Recognition of a Calothrix elsteri protein by an antibody Fv

An aspartate set in a strand among hydrophobic side chains distinguishes this site on the surface-adhesin protein E-like domain-containing protein of Calothrix elsteri. The structures and outcomes described here are computed predictions, and none has been verified by measurement.

Target sequence, possibly a single domain: MFKKLTLGALLALSFILPVKAENWVNVANDTDGNANYVDSDSILAHKTIEGRFVYWTMRASPSGYKKAEEVTNCRNRTAGLLKLVSYTKSWHLIDSMRIDDVRMNSVVPGSVGEGIHDYVCQ

Starting Fv: VH: QVQLPESGPRLVKPSETLSLTCSVSGESSSSNWIVDTWIRQHPGKGLEWIGNILNSEYTFYSPSLKTRLTISIDTSKNQFYLRLNSATAADTAVYYCARLASSTDEDTDSYRIRVVWGQGTTVTVSS VL: DIVMTQSPLSLPVTPGEPASISCRSSQSLLNDDGLNLLDWYLQKPGQSPQLLIYLASDRASGVPDRFSGSGSGTYFTLKISRVEAEDVGVYYCMQRLQVRYTFGQGTKVEIK

Structure prediction before any mutation:
């Protein structure tokens, strides 16, 4: 197989993988009934900062989907946004924005954000 | 159609707070709101970004203004706000609000991106 | 911050002839999802800016097809195939790859 890594091998590499399976767990519904999820397979502990995790969330609404890459600090109950991606109802990508100056804010009691934080930090 | 009039005092004294309101009207309930933005334009100059509200939740501020700047939203009134403390003559500008949104045609599953700007309001900071 | 550099800064045009404006970014605007996060705006005299092109090449609703955008990564072009008198004003490119939006300096288009 090593002698076959030419232009054809590049095409084979582009073919090989479906998107990695995700596991969306419904952790809260907002007051409008929109489901909010955490991808339990995306939860990754920070290498050096104890109690800090990065993960993906999703909000499903009648107007479409919004996925967010978020960070939490389970020790002080703060969370921040790393990336926000917006989709249509048919999963057409509309917008994607990376946050380069992340602010950690206190998790609000009784909010969807608390449900997400408690799931990740359990 | 969608309109974003800016309102607030047009004359502000130095050291006082510049306060503006953006009132959004005419928008379909099926619109997917993405970003609410404040932008200003100094006399004879180009456009300067002031701050964003993403997904009606997350606020971000221009580094040069962030120590004096607060941006907020009231979704029940469909309004978002700008407060700039300790105003100086350097804050004299036309202030615009803008909204990035998308909408879809349910029959064709097609979409469009819209950015709608307010008409702008001139704020003068002078003694 | 991502620096946006437009060229030319002043563009005198003759109606009926083509016009072209370039925009260069200090870093690639092509994101992980395959989008070029670059928009073009026109500010006509005495008016607020209006969106012409989004995502480098998509025309906004109501924008005539004489306007087209192209480019990827760090270099983008706005073209007007046949300039009309109503096309005068200042054209801006803007990046929204990062939440801290930045604009080019503007290109003033006016009739010779």
């Amino acid at each position: 197989m090593f002698k076959k890594l030419t232009l054809g091998a590049l095409l084979a590499l582009s073919f090989i993988l479906p998107v990695k399976a995700e596991n969306w767990v419904n952790v809260a519904n907002d007051t409008d009934g929109n489901a909010n999820y955490v991808d339990s397979d995306s939860i990754l502990a920070h290498k050096t900062i104890e109690g800090r995790f990065v993960y993906w969330t999703m909000r499903a609404s009648p107007s479409g989907y919004k996925k967010a890459e978020e960070v939490t600090n389970c020790r002080n109950r703060t969370a921040g946004l790393l990336k926000l991606v917006s989709y249509t109802k048919s999963w057409h990508l509309i917008d994607s924005m990376r946050i380069d100056d992340v602010r950690m804010n206190s998790v609000v009691p009784g909010s969807v954000g608390e449900g997400i934080h408690d799931y990740v930090c359990q | 159609q969608v309109q974003l009039p800016e309102s607030g005092p047009r004359l502000v004294k130095p050291s006082e707070t510049l306060s503006l309101t953006c009132s959004v009207s005419g928008e379909s309930s099926s619109s997917n709101w993405i970003v609410d933005t404040w932008i200003r334009q100094h006399p004879g100059k180009g456009l300067e970004w002031i701050g964003n509200i993403l997904n009606s939740e997350y606020t971000f501020y221009s580094p040069s203004l962030k120590t004096r700047l607060t941006i907020s939203i009231d979704t029940s009134k469909n309004q978002f706000y700008l407060r700039l403390n300790s105003a100086t003559a350097a804050d004299t500008a036309v202030y615009y609000c803008a909204r990035l949104a998308s909408s879809t045609d349910e029959d064709t599953d097609s979409y469009r991106i819209r950015v709608v700007w307010g008409q702008g309001t001139t704020v003068t900071v002078s003694s | 911050d991502i620096v946006m550099t437009q060229s030319p800064l002043s563009l005198p045009v003759t109606p009926g002839e083509p016009a072209s404006i370039s925009c260069r970014s200090s870093q690639s605007l092509l994101n992980d999802d395959g989008l070029n996060l670059l928009d073009w705006y026109l500010q006509k005299p005495g008016q607020s800016p209006q969106l012409l092109i989004y995502l480098a090449s998509d025309r906004a609703s109501g924008v005539p097809d004489r306007f087209s955008g192209s480019g990827s990564g760090t270099y983008f072009t706005l073209k007007i195939s046949r300039v009309e008198a109503e096309d005068v004003g200042v054209y801006y490119c803007m990046q929204r790859l990062q939440v801290r939006y930045t604009f080019g300096q503007g290109t003033k288009v006016e009739i010779k």

Numbering is sequential along each chain, and residues marked heavy or light belong to the antibody. At the outset the aspartate, target Asp95, forms a salt bridge with light Arg96, while heavy Leu54 and Phe60 cover target Leu84, Met97 and Ile99. Each mutant is built on the running best, initially the starting Fv, and compared with it.

1. With light Asp33 to Asn and light Arg96 to Asn, predicted affinity is greatly reduced. Light Asp33, in CDR-L1, pairs with target Lys83, hydrogen-bonds to target Ser96 and touches target Leu93; light Arg96, in CDR-L3, pairs with target Asp95. The mutant cannot be placed reliably, but neutral amides cannot form salt bridges, so lost charge pairing is a likely cause. Neither mutation is kept.

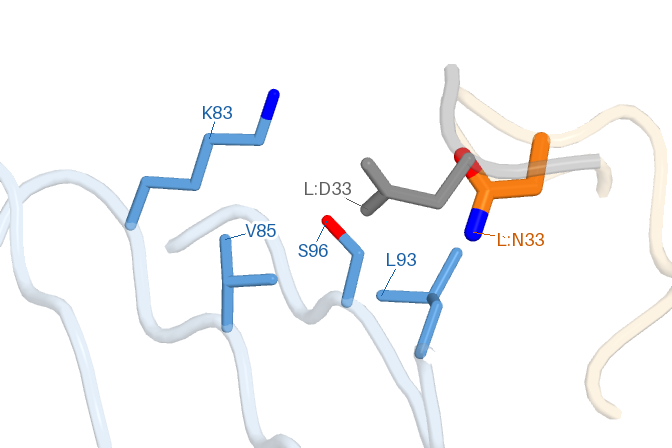
Light Asp33 to Asn, with the old side chain gray, the new one orange, and target Lys83, Val85, Leu93 and Ser96 blue. Only one of the repeated predictions is pictured each time, with dashes for its possible hydrogen bonds; the text follows the consensus of the predictions, so the two can differ.

2. The combination of heavy Ser31 to Ile, Tyr58 to Pro, Phe60 to Leu and Asp109 to Tyr appears detrimental to predicted binding. The original CDR-H2 rings rest against target Leu81 and Ile99, and heavy Asp109 hydrogen-bonds to target Ser90. Removing both rings may cost nonpolar contact, although the mutant's position is too uncertain to tell. The set is dropped.

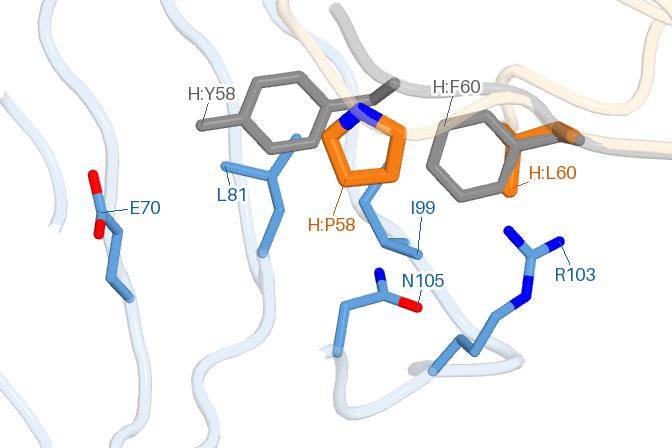
Heavy Tyr58 to Pro and Phe60 to Leu, overlaid on the earlier pose, near target Leu81, Ile99 and Arg103.

3. Heavy Asn32 to Gln, heavy Glu106 to Pro and light Gln98 to Ile together give a large predicted improvement on the running best. In CDR-H1, heavy Asn32 contacts target Ser63 and Lys66, whereas the longer Gln reaches target Ile94. Light Ile98 lies against target Arg98 and Asp100, which Gln only grazes; heavy Pro106 remains peripheral. The pose shifts, and heavy Trp33 exchanges a backbone hydrogen bond to target Lys66 for contact with target Leu84, Ser86 and Asp95. Better seating of this large ring may explain the gain, though no single mutation can be credited. All three are carried forward.

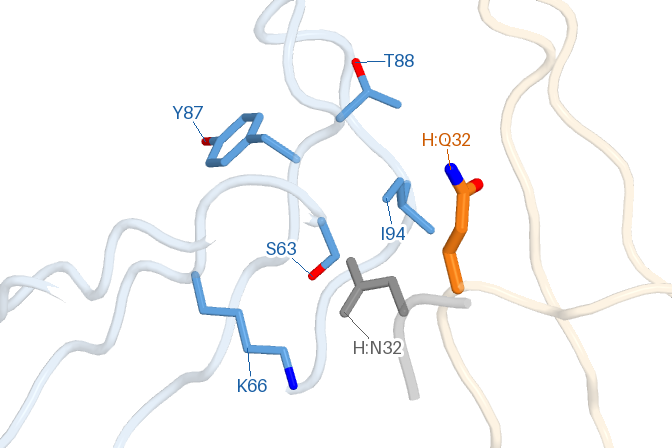
Heavy Asn32 to Gln, with target Ser63, Lys66 and Ile94.

4. Should heavy Leu54 to Phe, Thr59 to Arg, Ser102 to Gly and Asp109 to Glu be made, recognition is expected to deteriorate. Heavy Phe54 retains target Met97 but loses target Leu84. In CDR-H3, heavy Gly102 lacks the hydroxyl that bonds to target Asp95. These losses seem the likelier causes, since heavy Glu109 preserves the hydrogen bond to target His92 and heavy Arg59 finds no lasting partner. None is kept.

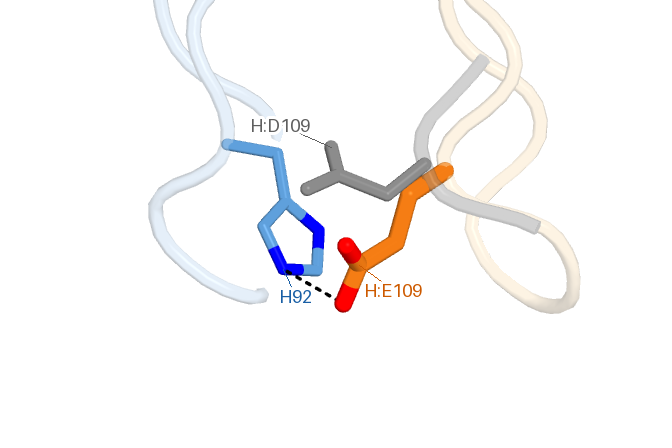
Heavy Asp109 to Glu beside target His92.

5. With heavy Tyr58 to Thr, Phe60 to Gln and Tyr61 to Ile, plus light Val99 to Tyr, modelled binding trails far behind the running best. Heavy Thr58 keeps target Leu81 but loses target Leu84, and polar heavy Gln60 only skims target Ile99. Light Val99 covers target Met97 and Ile99 and shares a backbone hydrogen bond with target Arg98; Tyr gives these up for target Asp100. The pose moves, taking heavy Trp33 off target Leu84 and Ser86. The hydrophobic patch seems poorly covered, and the set is discarded.

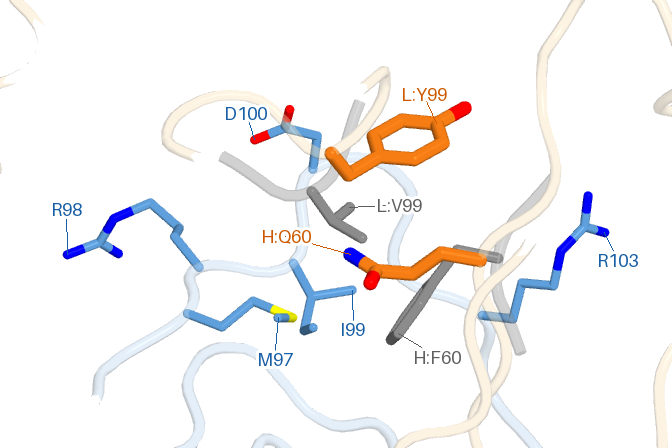
Light Val99 to Tyr and heavy Phe60 to Gln, with target Met97, Arg98, Ile99 and Asp100.

6. After heavy Gln32 to Asn and light Leu35 to Phe, computed affinity is reduced. The shorter heavy Asn32 leaves target Ile94 for target Ser63, and heavy Thr104 also loses target Ile94. Light Phe35 makes fuller contact with target Leu93, evidently without a net benefit. The result fits a preference for Gln at heavy position 32, but does not isolate it. Both are dropped.

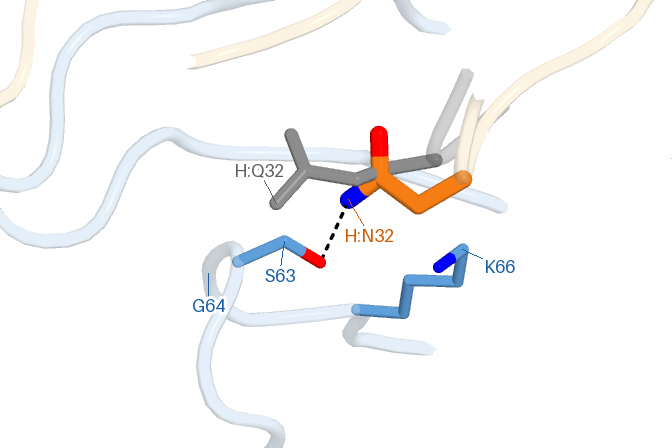
Heavy Gln32 to Asn, with the earlier binder overlaid on the new pose, near target Ser63, Gly64 and Lys66.

7. Heavy Phe60 to Tyr with heavy Thr104 to Val appears beneficial to predicted binding. Heavy Tyr60 keeps an aromatic ring on target Ile99. Heavy Val104, similar in shape to Thr, still touches target Thr88 and Ile94 but forfeits a hydrogen bond to the backbone of target Leu93. No new contact explains the gain, though a methyl may suit these neighbors better than a hydroxyl. Both join the running best.

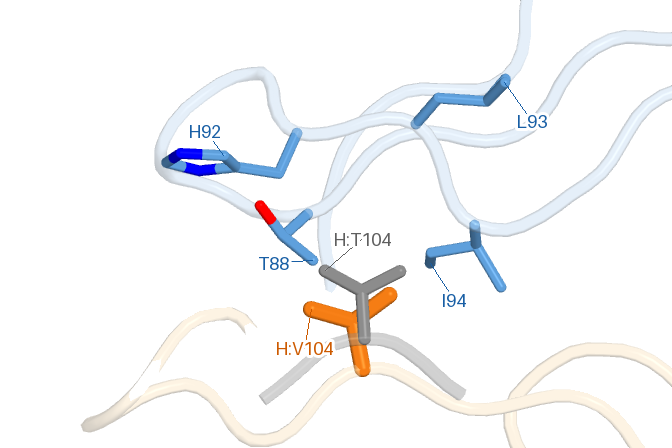
Heavy Thr104 to Val among target Thr88, His92, Leu93 and Ile94.

8. Heavy Ser103 to Thr with light Asp32 to Glu is a predicted regression from the running best. Light Asp32 forms salt bridges with target Lys83 and Arg98, while Glu holds only the lysine, suggesting that length matters as well as charge. Heavy Thr103 loses a faint contact with target Ile94. Neither is retained.

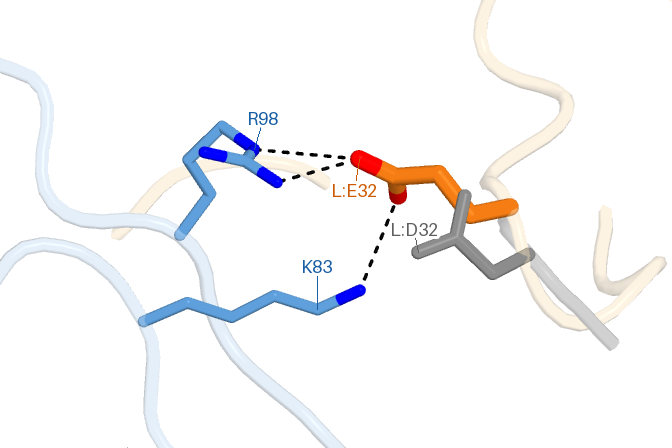
Light Asp32 to Glu, with target Lys83 and Arg98.

9. Should heavy Ser30 to Asn, Asn55 to Asp and Thr59 to Ile be made along with light Leu97 to Val, recognition is expected to improve. Heavy Asn55 only brushes target Lys66 and Leu84; Asp forms a salt bridge with the former and settles against the latter. This plausibly helps, as may new backbone hydrogen bonds involving heavy Gln32 and target Lys66 and Ser86. Heavy Asn30 stays clear of the target, and light Val97 preserves a backbone bond to target Arg98. The gain comes despite heavy Ile59 losing a backbone bond to target Arg103, and light Asp32 losing target Lys83. All four are carried forward.

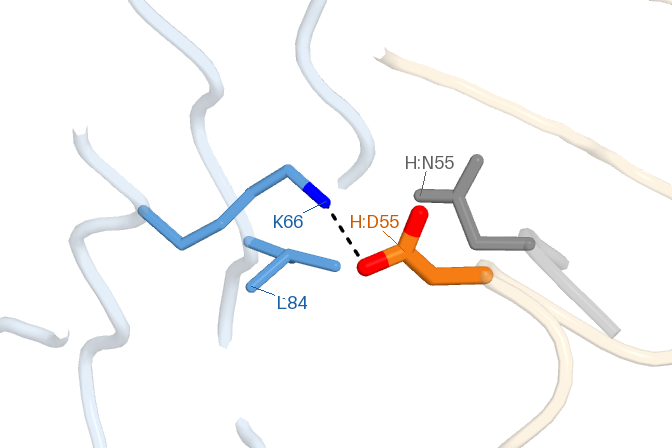
Heavy Asn55 to Asp, with target Lys66 and Leu84.

10. With heavy Tyr60 to Met and light Leu37 to Gln, predicted binding falls far short of the running best. Heavy Met60 still touches target Ile99, and light position 37 remains at the margin of target Asp95 and Ser96. Nearby, however, light Asn31 and Asp33 lose their hydrogen bonds to target Ser96, and light Asp32 replaces Asp33 at target Lys83. The leucine may help hold CDR-L1 in shape. Both mutations are dropped.

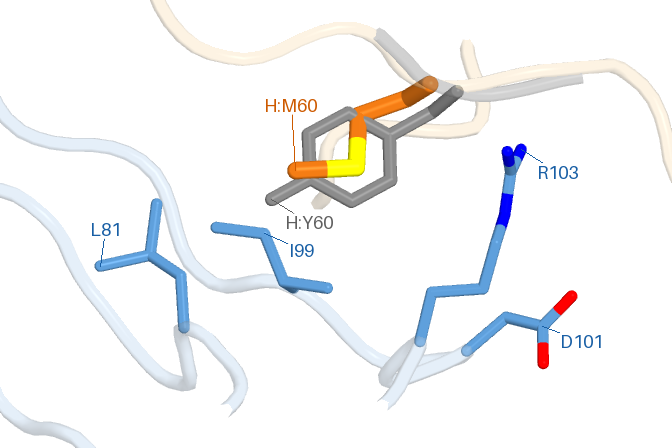
Heavy Tyr60 to Met near target Leu81, Ile99, Asp101 and Arg103.

11. After heavy Leu54 to Phe, Ile59 to Tyr and Tyr60 to Thr, plus light Val97 to Ile, modelled affinity is sharply reduced. Heavy Phe54 reaches target Ile99 but again loses target Leu84, while small heavy Thr60 scarcely meets target Ile99. Heavy Tyr59 makes only glancing contacts, and light Ile97 loses the backbone bond to target Arg98. Heavy Glu57 also parts from target Arg59, and heavy Ser102 from target Asp95. The damage seems widely spread, and nothing is kept.

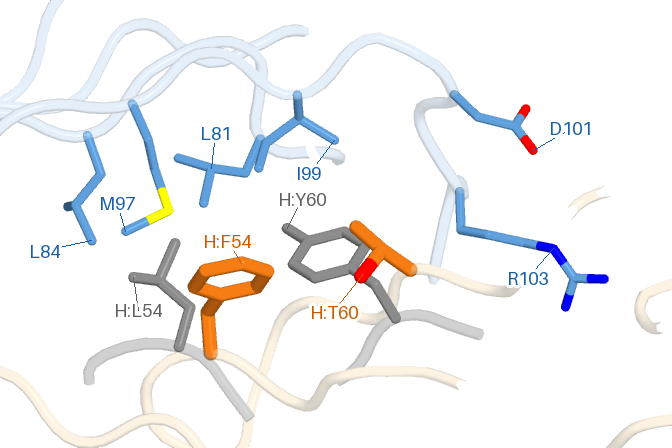
Heavy Leu54 to Phe and Tyr60 to Thr, with target Leu81, Leu84, Met97 and Ile99.

12. Heavy Gln32 to Met with heavy Tyr58 to Glu appears detrimental to computed binding. Heavy Met32 still reaches target Ile94, but the hydrogen bonds to target Ser63, Lys66 and Ser86 disappear, so length alone may not suffice. Heavy Glu58 puts a charge where a ring covered target Leu81 and hardly touches it. The salt bridge to target Arg59 is also lost. Neither mutation is adopted.

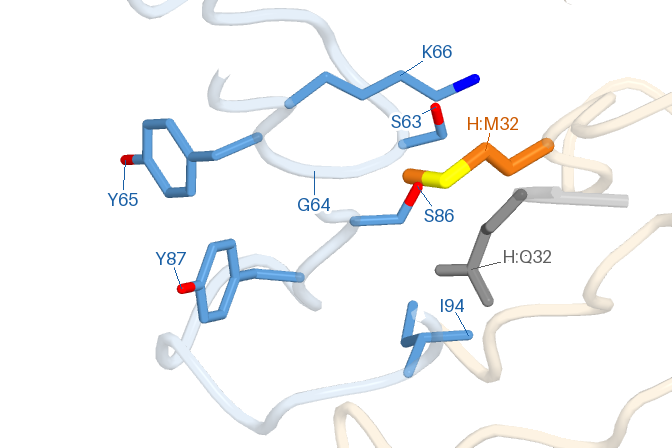
Heavy Gln32 to Met, with target Ser63, Lys66, Ser86 and Ile94.

13. Heavy Trp33 to Tyr, Val35 to Ile and Val104 to Thr, with light Asp33 to Gly, mark a predicted regression from the running best. Heavy Tyr33 retains target Leu84, Ser86 and Asp95 but lacks the indole's reach to target Ser96 and Met97, although heavy Ile35 now meets that methionine. As the pose shifts, heavy Thr104 leaves target Thr88 and Ile94 to bond with the backbone of target Ser63. Light Gly33 surrenders the interactions with target Lys83 and Ser96. Any of these losses could contribute, and the set is dropped.

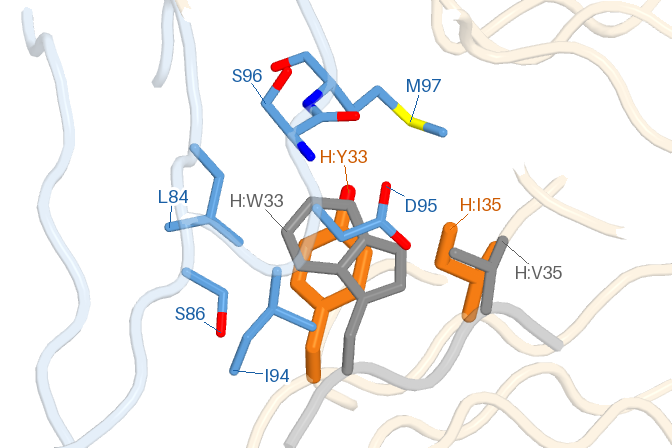
Heavy Trp33 to Tyr and Val35 to Ile, with target Leu84, Ser86, Asp95, Ser96 and Met97.

14. Should heavy Tyr60 to Met and Tyr61 to Phe be made, recognition is predicted to deteriorate. Heavy Met60 keeps target Ile99, and heavy Phe61 moves closer to target Arg103. Light Asp1 comes near the like-charged target Asp100, but the contacts otherwise explain little. Both mutants with heavy Met60 lose ground, hinting that a rigid ring suits this position. Neither mutation is kept.

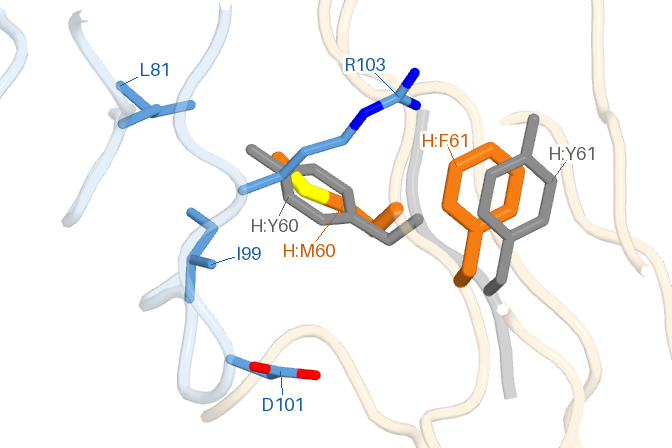
Heavy Tyr60 to Met and Tyr61 to Phe, with target Ile99, Asp101 and Arg103.

The best design overall is mutant 9, which also carries the mutations of mutants 3 and 7. It is predicted to bind far better than the starting Fv, and its interface is modelled with confidence.

Final Fv: VH: QVQLPESGPRLVKPSETLSLTCSVSGESSNSQWIVDTWIRQHPGKGLEWIGNILDSEYIYYSPSLKTRLTISIDTSKNQFYLRLNSATAADTAVYYCARLASSVDPDTDSYRIRVVWGQGTTVTVSS VL: DIVMTQSPLSLPVTPGEPASISCRSSQSLLNDDGLNLLDWYLQKPGQSPQLLIYLASDRASGVPDRFSGSGSGTYFTLKISRVEAEDVGVYYCMQRVIVRYTFGQGTKVEIK

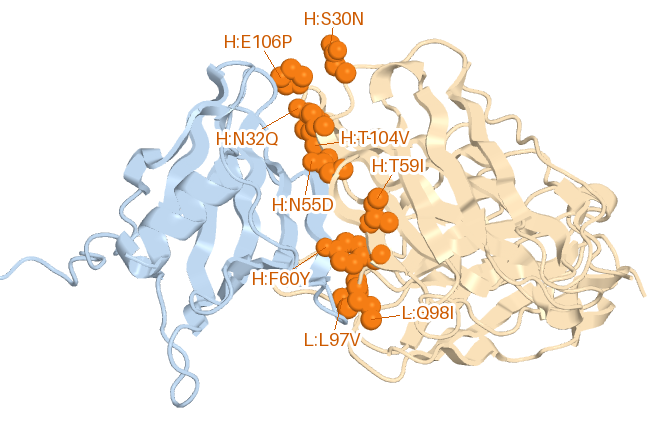
The final complex, with the target pale blue, the antibody pale orange, and side chains that differ from the start as orange spheres.

Because the mutations come in groups, the preferences at single positions are inferences. The predictions favor close nonpolar coverage of the target's strands: heavy Trp33 and Leu54 over target Leu84 and Met97, aromatic rings at heavy 58 and 60 against target Leu81 and Ile99, and compact branched side chains at heavy 104, light 98 and light 99. Heavy position 32 seems to suit Gln, which both reaches target Ile94 and forms hydrogen bonds.

Around this core they favor matched polar partners: light Arg96 and heavy Ser102 for target Asp95, light Asp33 for target Lys83 and Ser96, heavy Asp55 for target Lys66, and heavy Glu57 for target Arg59. They count against neutralizing the light-chain salt bridges, removing the rings at heavy 58 and 60, enlarging heavy Leu54 or light Val99, lengthening light Asp32, and making light Leu37 polar.